# Nanobody changes against an ArsR family regulator

The target is an ArsR family transcriptional regulator from *Papillibacter cinnamivorans*.

Target sequence: MLEDKHVYEDKAELLKAIGHPVRLCIVQRIMEKGSSNVSGIETCIPSSQSSISQHLTRLKAAGIVRGVRVGNEIHYEICNDEIVPIIKAIFESKGAVFIEGGHDDD

Starting nanobody, numbered sequentially like the target: QVQLVESGGGLVQPGGSLRLSCAASGFTFSKYNMNWYRQVPGQGLEWVTSISRYELPSYADSVKGRFTVSRDNPKSTVSLQMNSLKPEDTGVYYCMAFRLRDTPTKHWGQGTQVTVSS

All structures and outcomes here are computed predictions, and none has been checked by experiment.

## Round 1: Leu100→Ile

The starting nanobody serves as the template, and its CDR3 residue Leu100 rests on target strand residues Val68, His75 and Glu77. The predicted effect of isoleucine is strongly negative. No reliable pose emerges, perhaps because branching nearer the backbone fits poorly in this version of the loop.

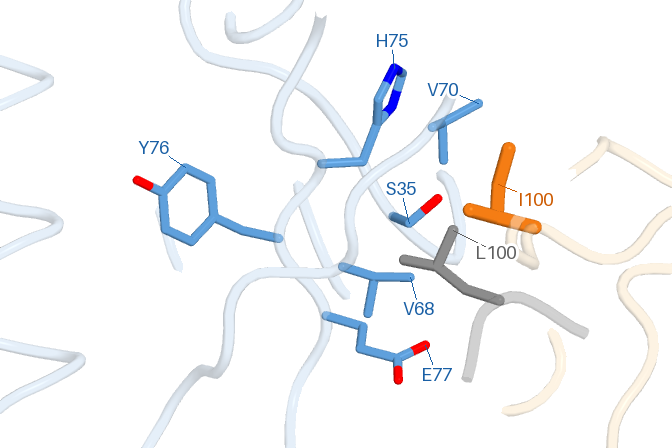
Leu100→Ile near target Val68, His75 and Glu77, with the old side chain gray, the new one orange and target residues blue. Only one of the repeated predictions is pictured each time, with dashes for its possible hydrogen bonds; the discussion ignores those that don't recur across predictions.

## Round 2: Tyr54→Met + Leu100→His

In the binder's CDR2, Tyr54 lies against target Met31, Ile78 and Val84, and its backbone hydrogen-bonds to Lys88. Binder Leu100 covers the strands. The pair comes out far behind in the prediction, with no dependable pose. Either change could disturb a hydrophobic contact.

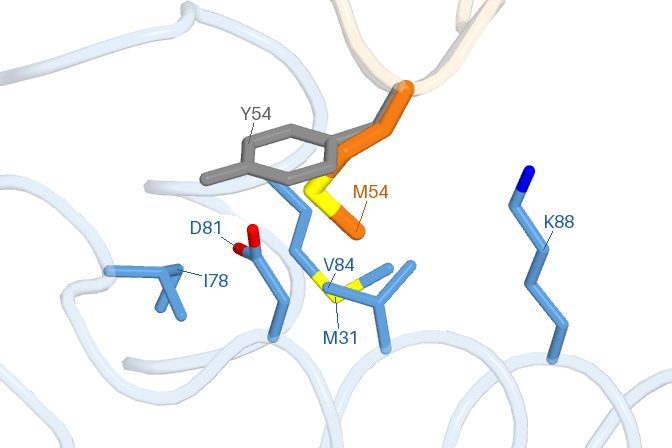
Tyr54→Met, laid onto the template's pose near target Met31, Ile78 and Val84.

## Round 3: Tyr54→Ala + Pro104→Leu

Binder Tyr54 covers the hydrophobic patch around target Met31, while Pro104 in CDR3 grazes target Val70. The prediction puts this variant far behind and cannot place it confidently. Losing the aromatic ring is a plausible cause, though it is not isolated.

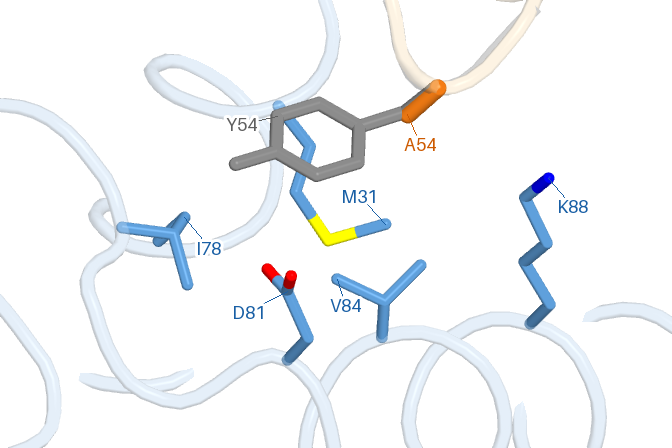
Tyr54→Ala, overlaid on the template near target Met31, Ile78 and Val84.

## Round 4: Ser58→Thr

Ser58 in CDR2 only brushes target Glu32. Threonine comes out about level in the prediction, and the template stays. The contact remains marginal, so the added methyl group seems merely tolerated.

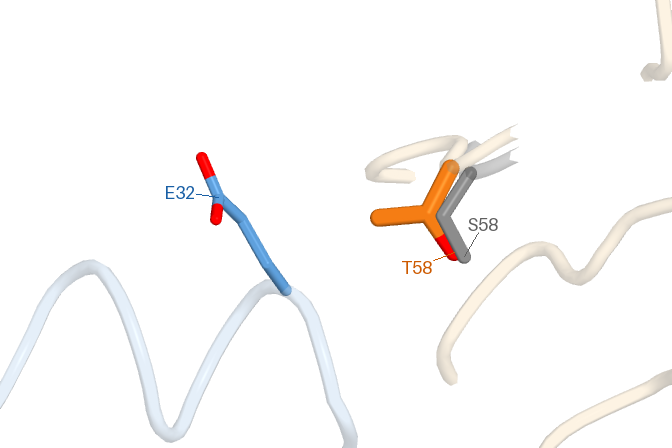
Ser58→Thr beside target Glu32.

## Round 5: Ser58→Phe

The same serine, at the edge of target Glu32, becomes aromatic. Here the predicted effect is sharply negative, and the pose is uncertain. A site that accepts threonine may lack room for a ring.

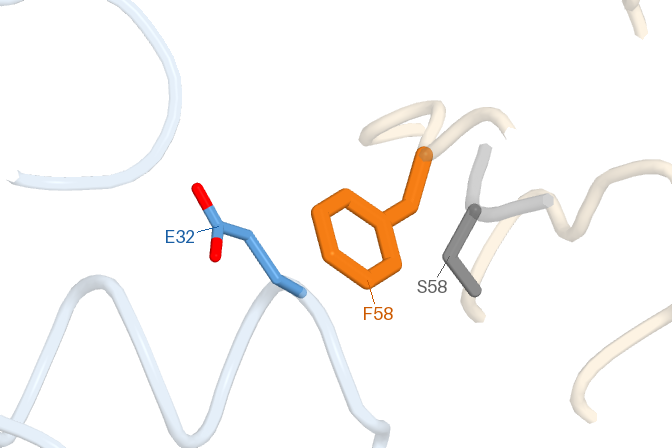
Ser58→Phe beside target Glu32.

## Round 6: Ser52→Phe + Tyr54→Ile + Leu56→Val + Pro57→Arg

Binder Ser52 hydrogen-bonds to the backbone of target Met31, and its CDR2 neighbors Tyr54, Leu56 and, faintly, Pro57 meet the same helix. The combination falls far behind in the prediction, without a settled pose. Phenylalanine cannot make serine's side-chain bond, one of several possible causes.

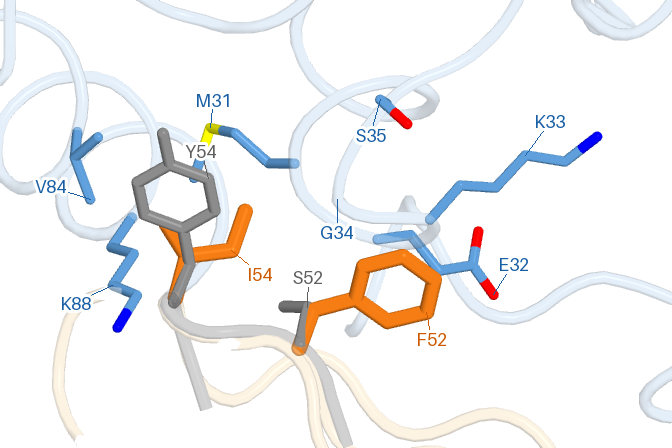
Tyr54→Ile + Ser52→Phe, overlaid on the template near target Met31, Glu32 and Val84.

## Round 7: Asn33→His + Tyr54→Met + Leu56→Asn + Pro57→His

Binder Tyr54 and Leu56 share target Met31, while binder Asn33 skims target Lys33 and Gly34, and Pro57 skims target Glu32. The predicted effect is heavily negative. No clear binding mode remains, possibly because Met31 loses hydrophobic cover.

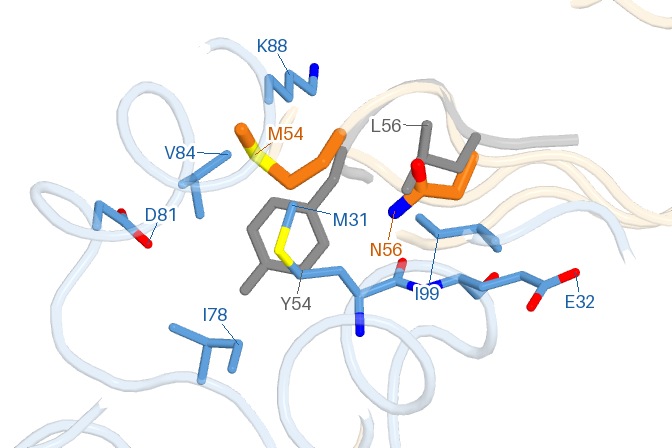
Tyr54→Met + Leu56→Asn, overlaid on the template near target Met31, Glu32 and Ile78.

## Round 8: Ser52→Asn + Ser58→Thr + Phe98→Trp + Lys106→Ile

Binder Ser52 bonds to the target backbone, Ser58 and Phe98 lightly touch target Glu32 and Ser35 respectively, and binder Lys106 has no lasting partner. This set lands far behind in the prediction and has no trustworthy pose. Since Thr58 alone is neutral, suspicion falls on the other changes.

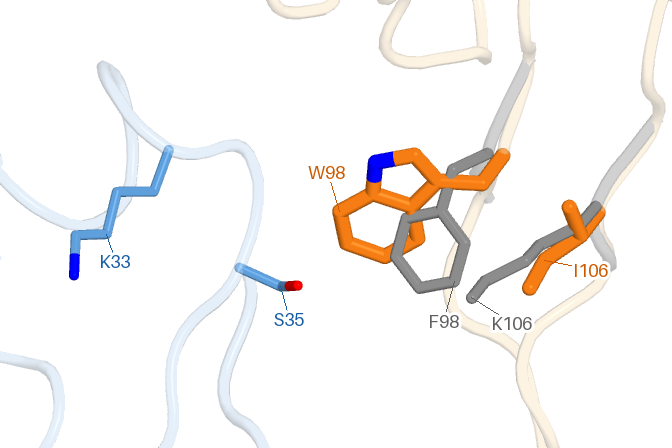
Phe98→Trp + Lys106→Ile, overlaid on the template with target Lys33 and Ser35.

## Round 9: Ser52→Gly + Tyr54→His + Phe98→Leu + Asp102→Glu

Binder Ser52 and Tyr54 engage target Met31, Phe98 grazes target Ser35, and Asp102 forms a salt bridge with target Arg66. A large negative effect is predicted, with the placement unresolved. Removing serine's hydroxyl and shrinking the ring at 54 may loosen CDR2.

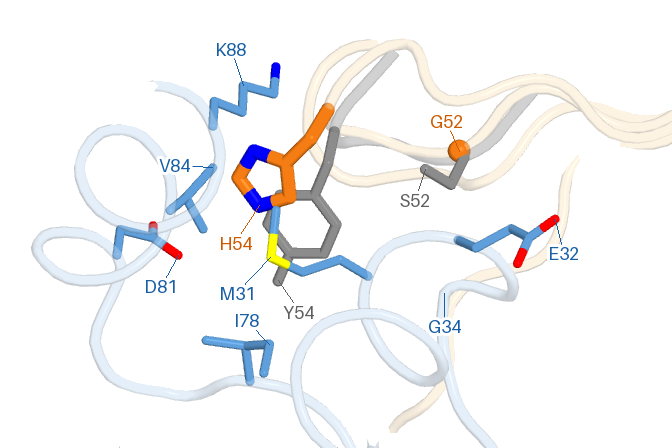
Tyr54→His + Ser52→Gly, overlaid on the template near target Met31, Glu32 and Ile78.

## Round 10: Asn33→Ser + Ser52→Ile + Phe98→Gln + Leu100→Val

Binder Asn33 and Phe98 make glancing contacts, whereas Ser52 bonds to the target's helix and Leu100 sits on its strands. In the prediction, the variant comes out far behind. It lacks a reliable pose, perhaps because both main contact regions are altered at once.

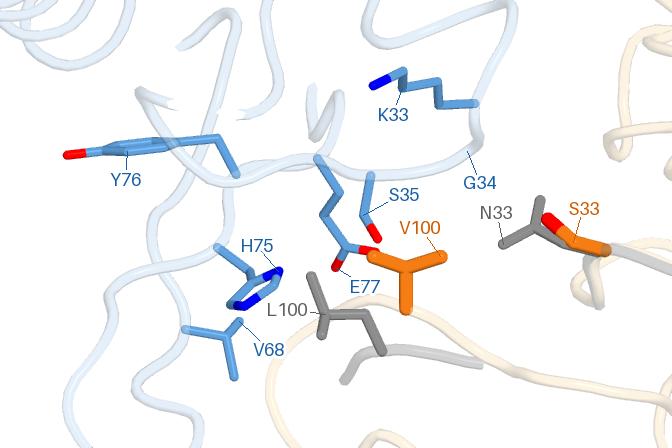
Leu100→Val + Asn33→Ser, overlaid on the template near target Gly34, Val68 and His75.

## Round 11: Asp102→Pro

Binder Asp102 pairs with target Arg66 through a charge that proline lacks. The predicted effect is strongly positive, and the variant becomes the template. Pro102 makes no persistent contact, but binder Arg53 gains a salt bridge with target Glu77, and binder Arg101 settles on target Val68. Proline probably restricts CDR3 to a shape that presents its neighbors better.

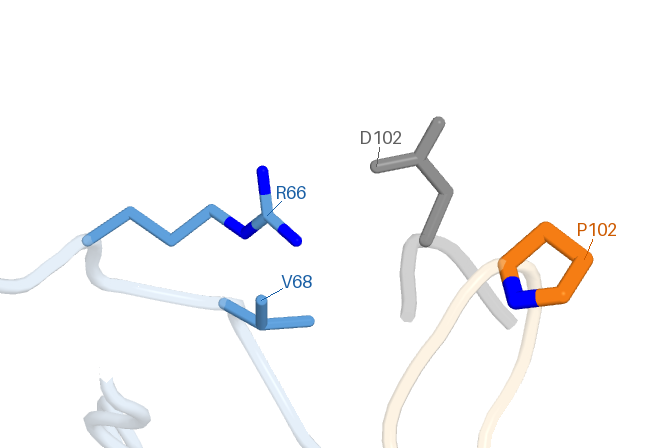
Asp102→Pro near target Arg66 and Val68.

## Round 12: Asn33→Thr + Arg101→Ile

Binder Asn33 now rests on target Gly34. Binder Arg101 touches target Val68, Glu77 and the like-charged Arg66. Together the changes come out far behind in the prediction and are dropped. Ile101 keeps the same partners without the repulsion, and binder Tyr54 gains a hydrogen bond to target Asp81, but Thr33 only skims target Lys33 and Gly34. Losing asparagine may matter, although the contacts hardly explain so large a drop.

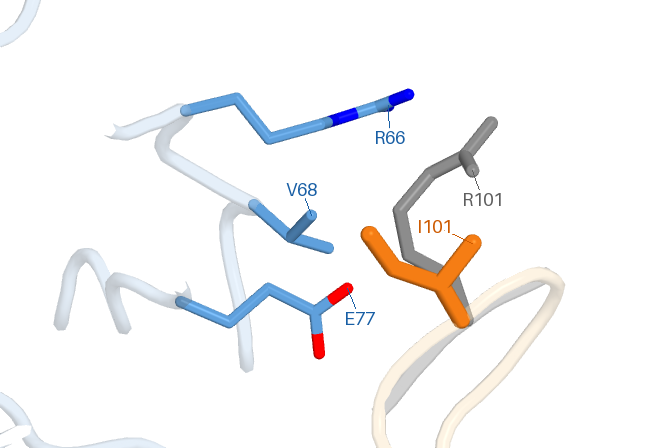
Arg101→Ile near target Arg66, Val68 and Glu77.

## Round 13: Lys31→Arg + Ser58→Thr + Leu100→Ile + Arg101→Ile

Binder Lys31 has no steady partner, and Ser58 grazes target Glu32. Binder Leu100 covers target Ser35, Val68, His75 and Glu77, with Arg101 alongside near target Arg66. This variant comes out ahead in the prediction, and all four changes enter the template.

Ile101 takes over Leu100's site, while Ile100 lies on target Val70 and His75. Binder Thr58 and Ser52 press against target Glu32, and Arg31 stays free. Binder Asn33 gains a hydrogen bond to the backbone of target Lys33 and Tyr54 reaches target Gly34, but Arg53 loses its bond to the backbone of target Ile78.

Each isoleucine appears earlier in a losing variant, so their value seems to depend on context. Beside Pro102, they may fit the strands as a pair, though no single change can be credited.

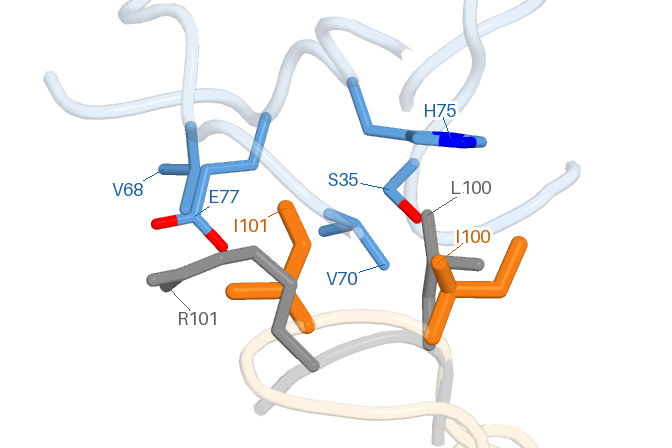
Arg101→Ile + Leu100→Ile near target Val68, Val70 and His75, with the old binder laid onto the new pose.

## Round 14: Thr28→Ala + Arg53→Lys

Binder Thr28 makes no lasting contact, and Arg53 forms a salt bridge with target Glu77. The predicted effect is positive, and both changes are carried forward. Lys53 keeps the bridge and also touches target Gly34, whose backbone gains a hydrogen bond with binder Tyr54. Because Ala28 has no steady contact either, the slimmer lysine is the likelier contributor, but it is not tested alone.

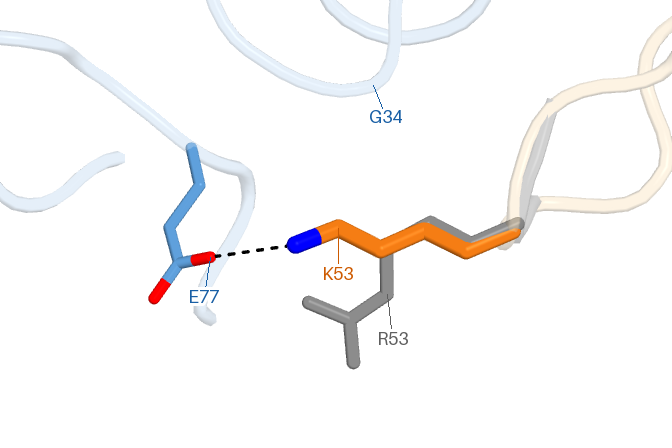
Arg53→Lys near target Gly34 and Glu77.

## Round 15: Ser52→Arg + Leu56→Ile + Ile100→His + Ile101→Tyr

Binder Ser52 and Leu56 meet target Met31 and Glu32, while the two CDR3 isoleucines cover the strands. The prediction places the variant far behind the template, with no convincing pose. Larger, more polar side chains may crowd both regions.

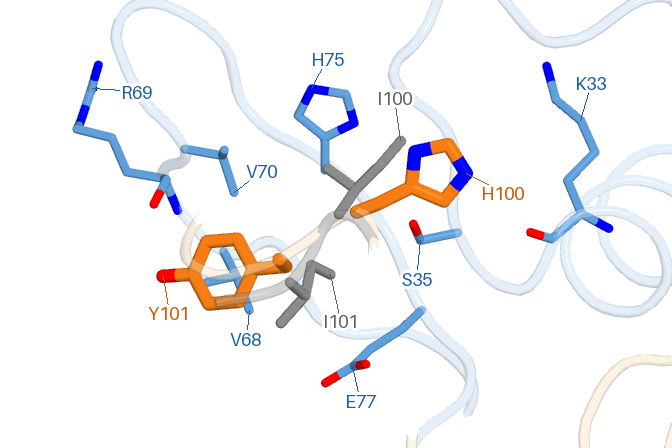
Ile101→Tyr + Ile100→His, overlaid on the template near target Val68, Val70 and His75.

## Round 16: Asn33→Tyr + Glu55→Asn + Thr58→Asp + Ile101→Thr

On the binder, Asn33 bonds to target Lys33, Glu55 brushes target Lys88, Thr58 touches target Glu32, and Ile101 sits on the strands. The predicted effect is strongly negative, and the pose is again uncertain. Possible causes include repulsion between the new aspartate and Glu32, crowding at binder position 33 and reduced hydrophobic surface at 101.

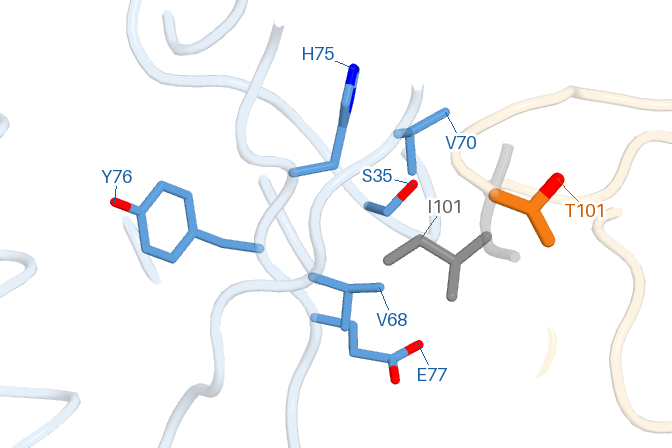
Ile101→Thr, overlaid on the template near target Val68, His75 and Glu77.

## What the predictions favor

The best design is the round 14 template, which comes out far ahead of the start and has a confidently predicted interface. It carries Thr28→Ala + Lys31→Arg + Arg53→Lys + Ser58→Thr + Leu100→Ile + Arg101→Ile + Asp102→Pro.

Final sequence: QVQLVESGGGLVQPGGSLRLSCAASGFAFSRYNMNWYRQVPGQGLEWVTSISKYELPTYADSVKGRFTVSRDNPKSTVSLQMNSLKPEDTGVYYCMAFRIIPTPTKHWGQGTQVTVSS

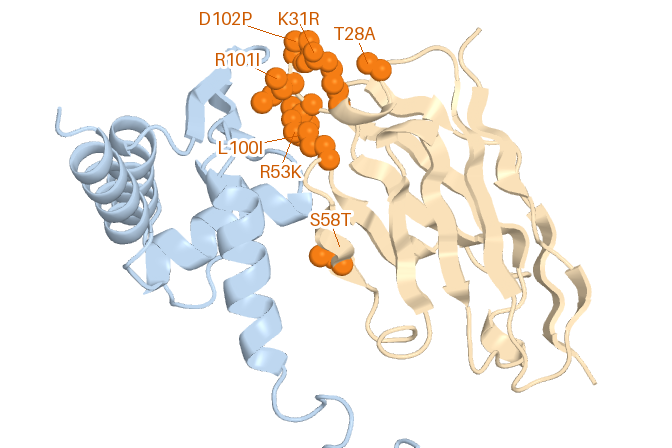
The final complex, with the target pale blue, the binder pale orange and side chains that differ from the start as orange spheres.

Around the target's Met31 helix, the predictions favor small polar side chains that reach its backbone: binder Ser52 to target Met31, and binder Asn33 to target Lys33. Aromatic Tyr54 covers target Met31, Ile78 and Val84 while bonding to the backbone of Gly34 and Ile78. Binder Leu56 adds hydrophobic packing, and a compact Thr58 fits against target Glu32.

On the strands, they favor a positive charge at binder position 53 opposite target Glu77, and aliphatic side chains at 100 and 101 over target Val68, Val70 and His75. Proline at 102 gives the only isolated gain, apparently because loop shape outweighs the salt bridge to target Arg66.

The predictions disfavor a bulky ring at binder position 58 and Ile100 alone in the starting loop. Every variant replacing binder Asn33, Ser52, Tyr54 or Leu56 also falls far behind, although each carries other changes, so the individual cost of losing these residues remains uncertain.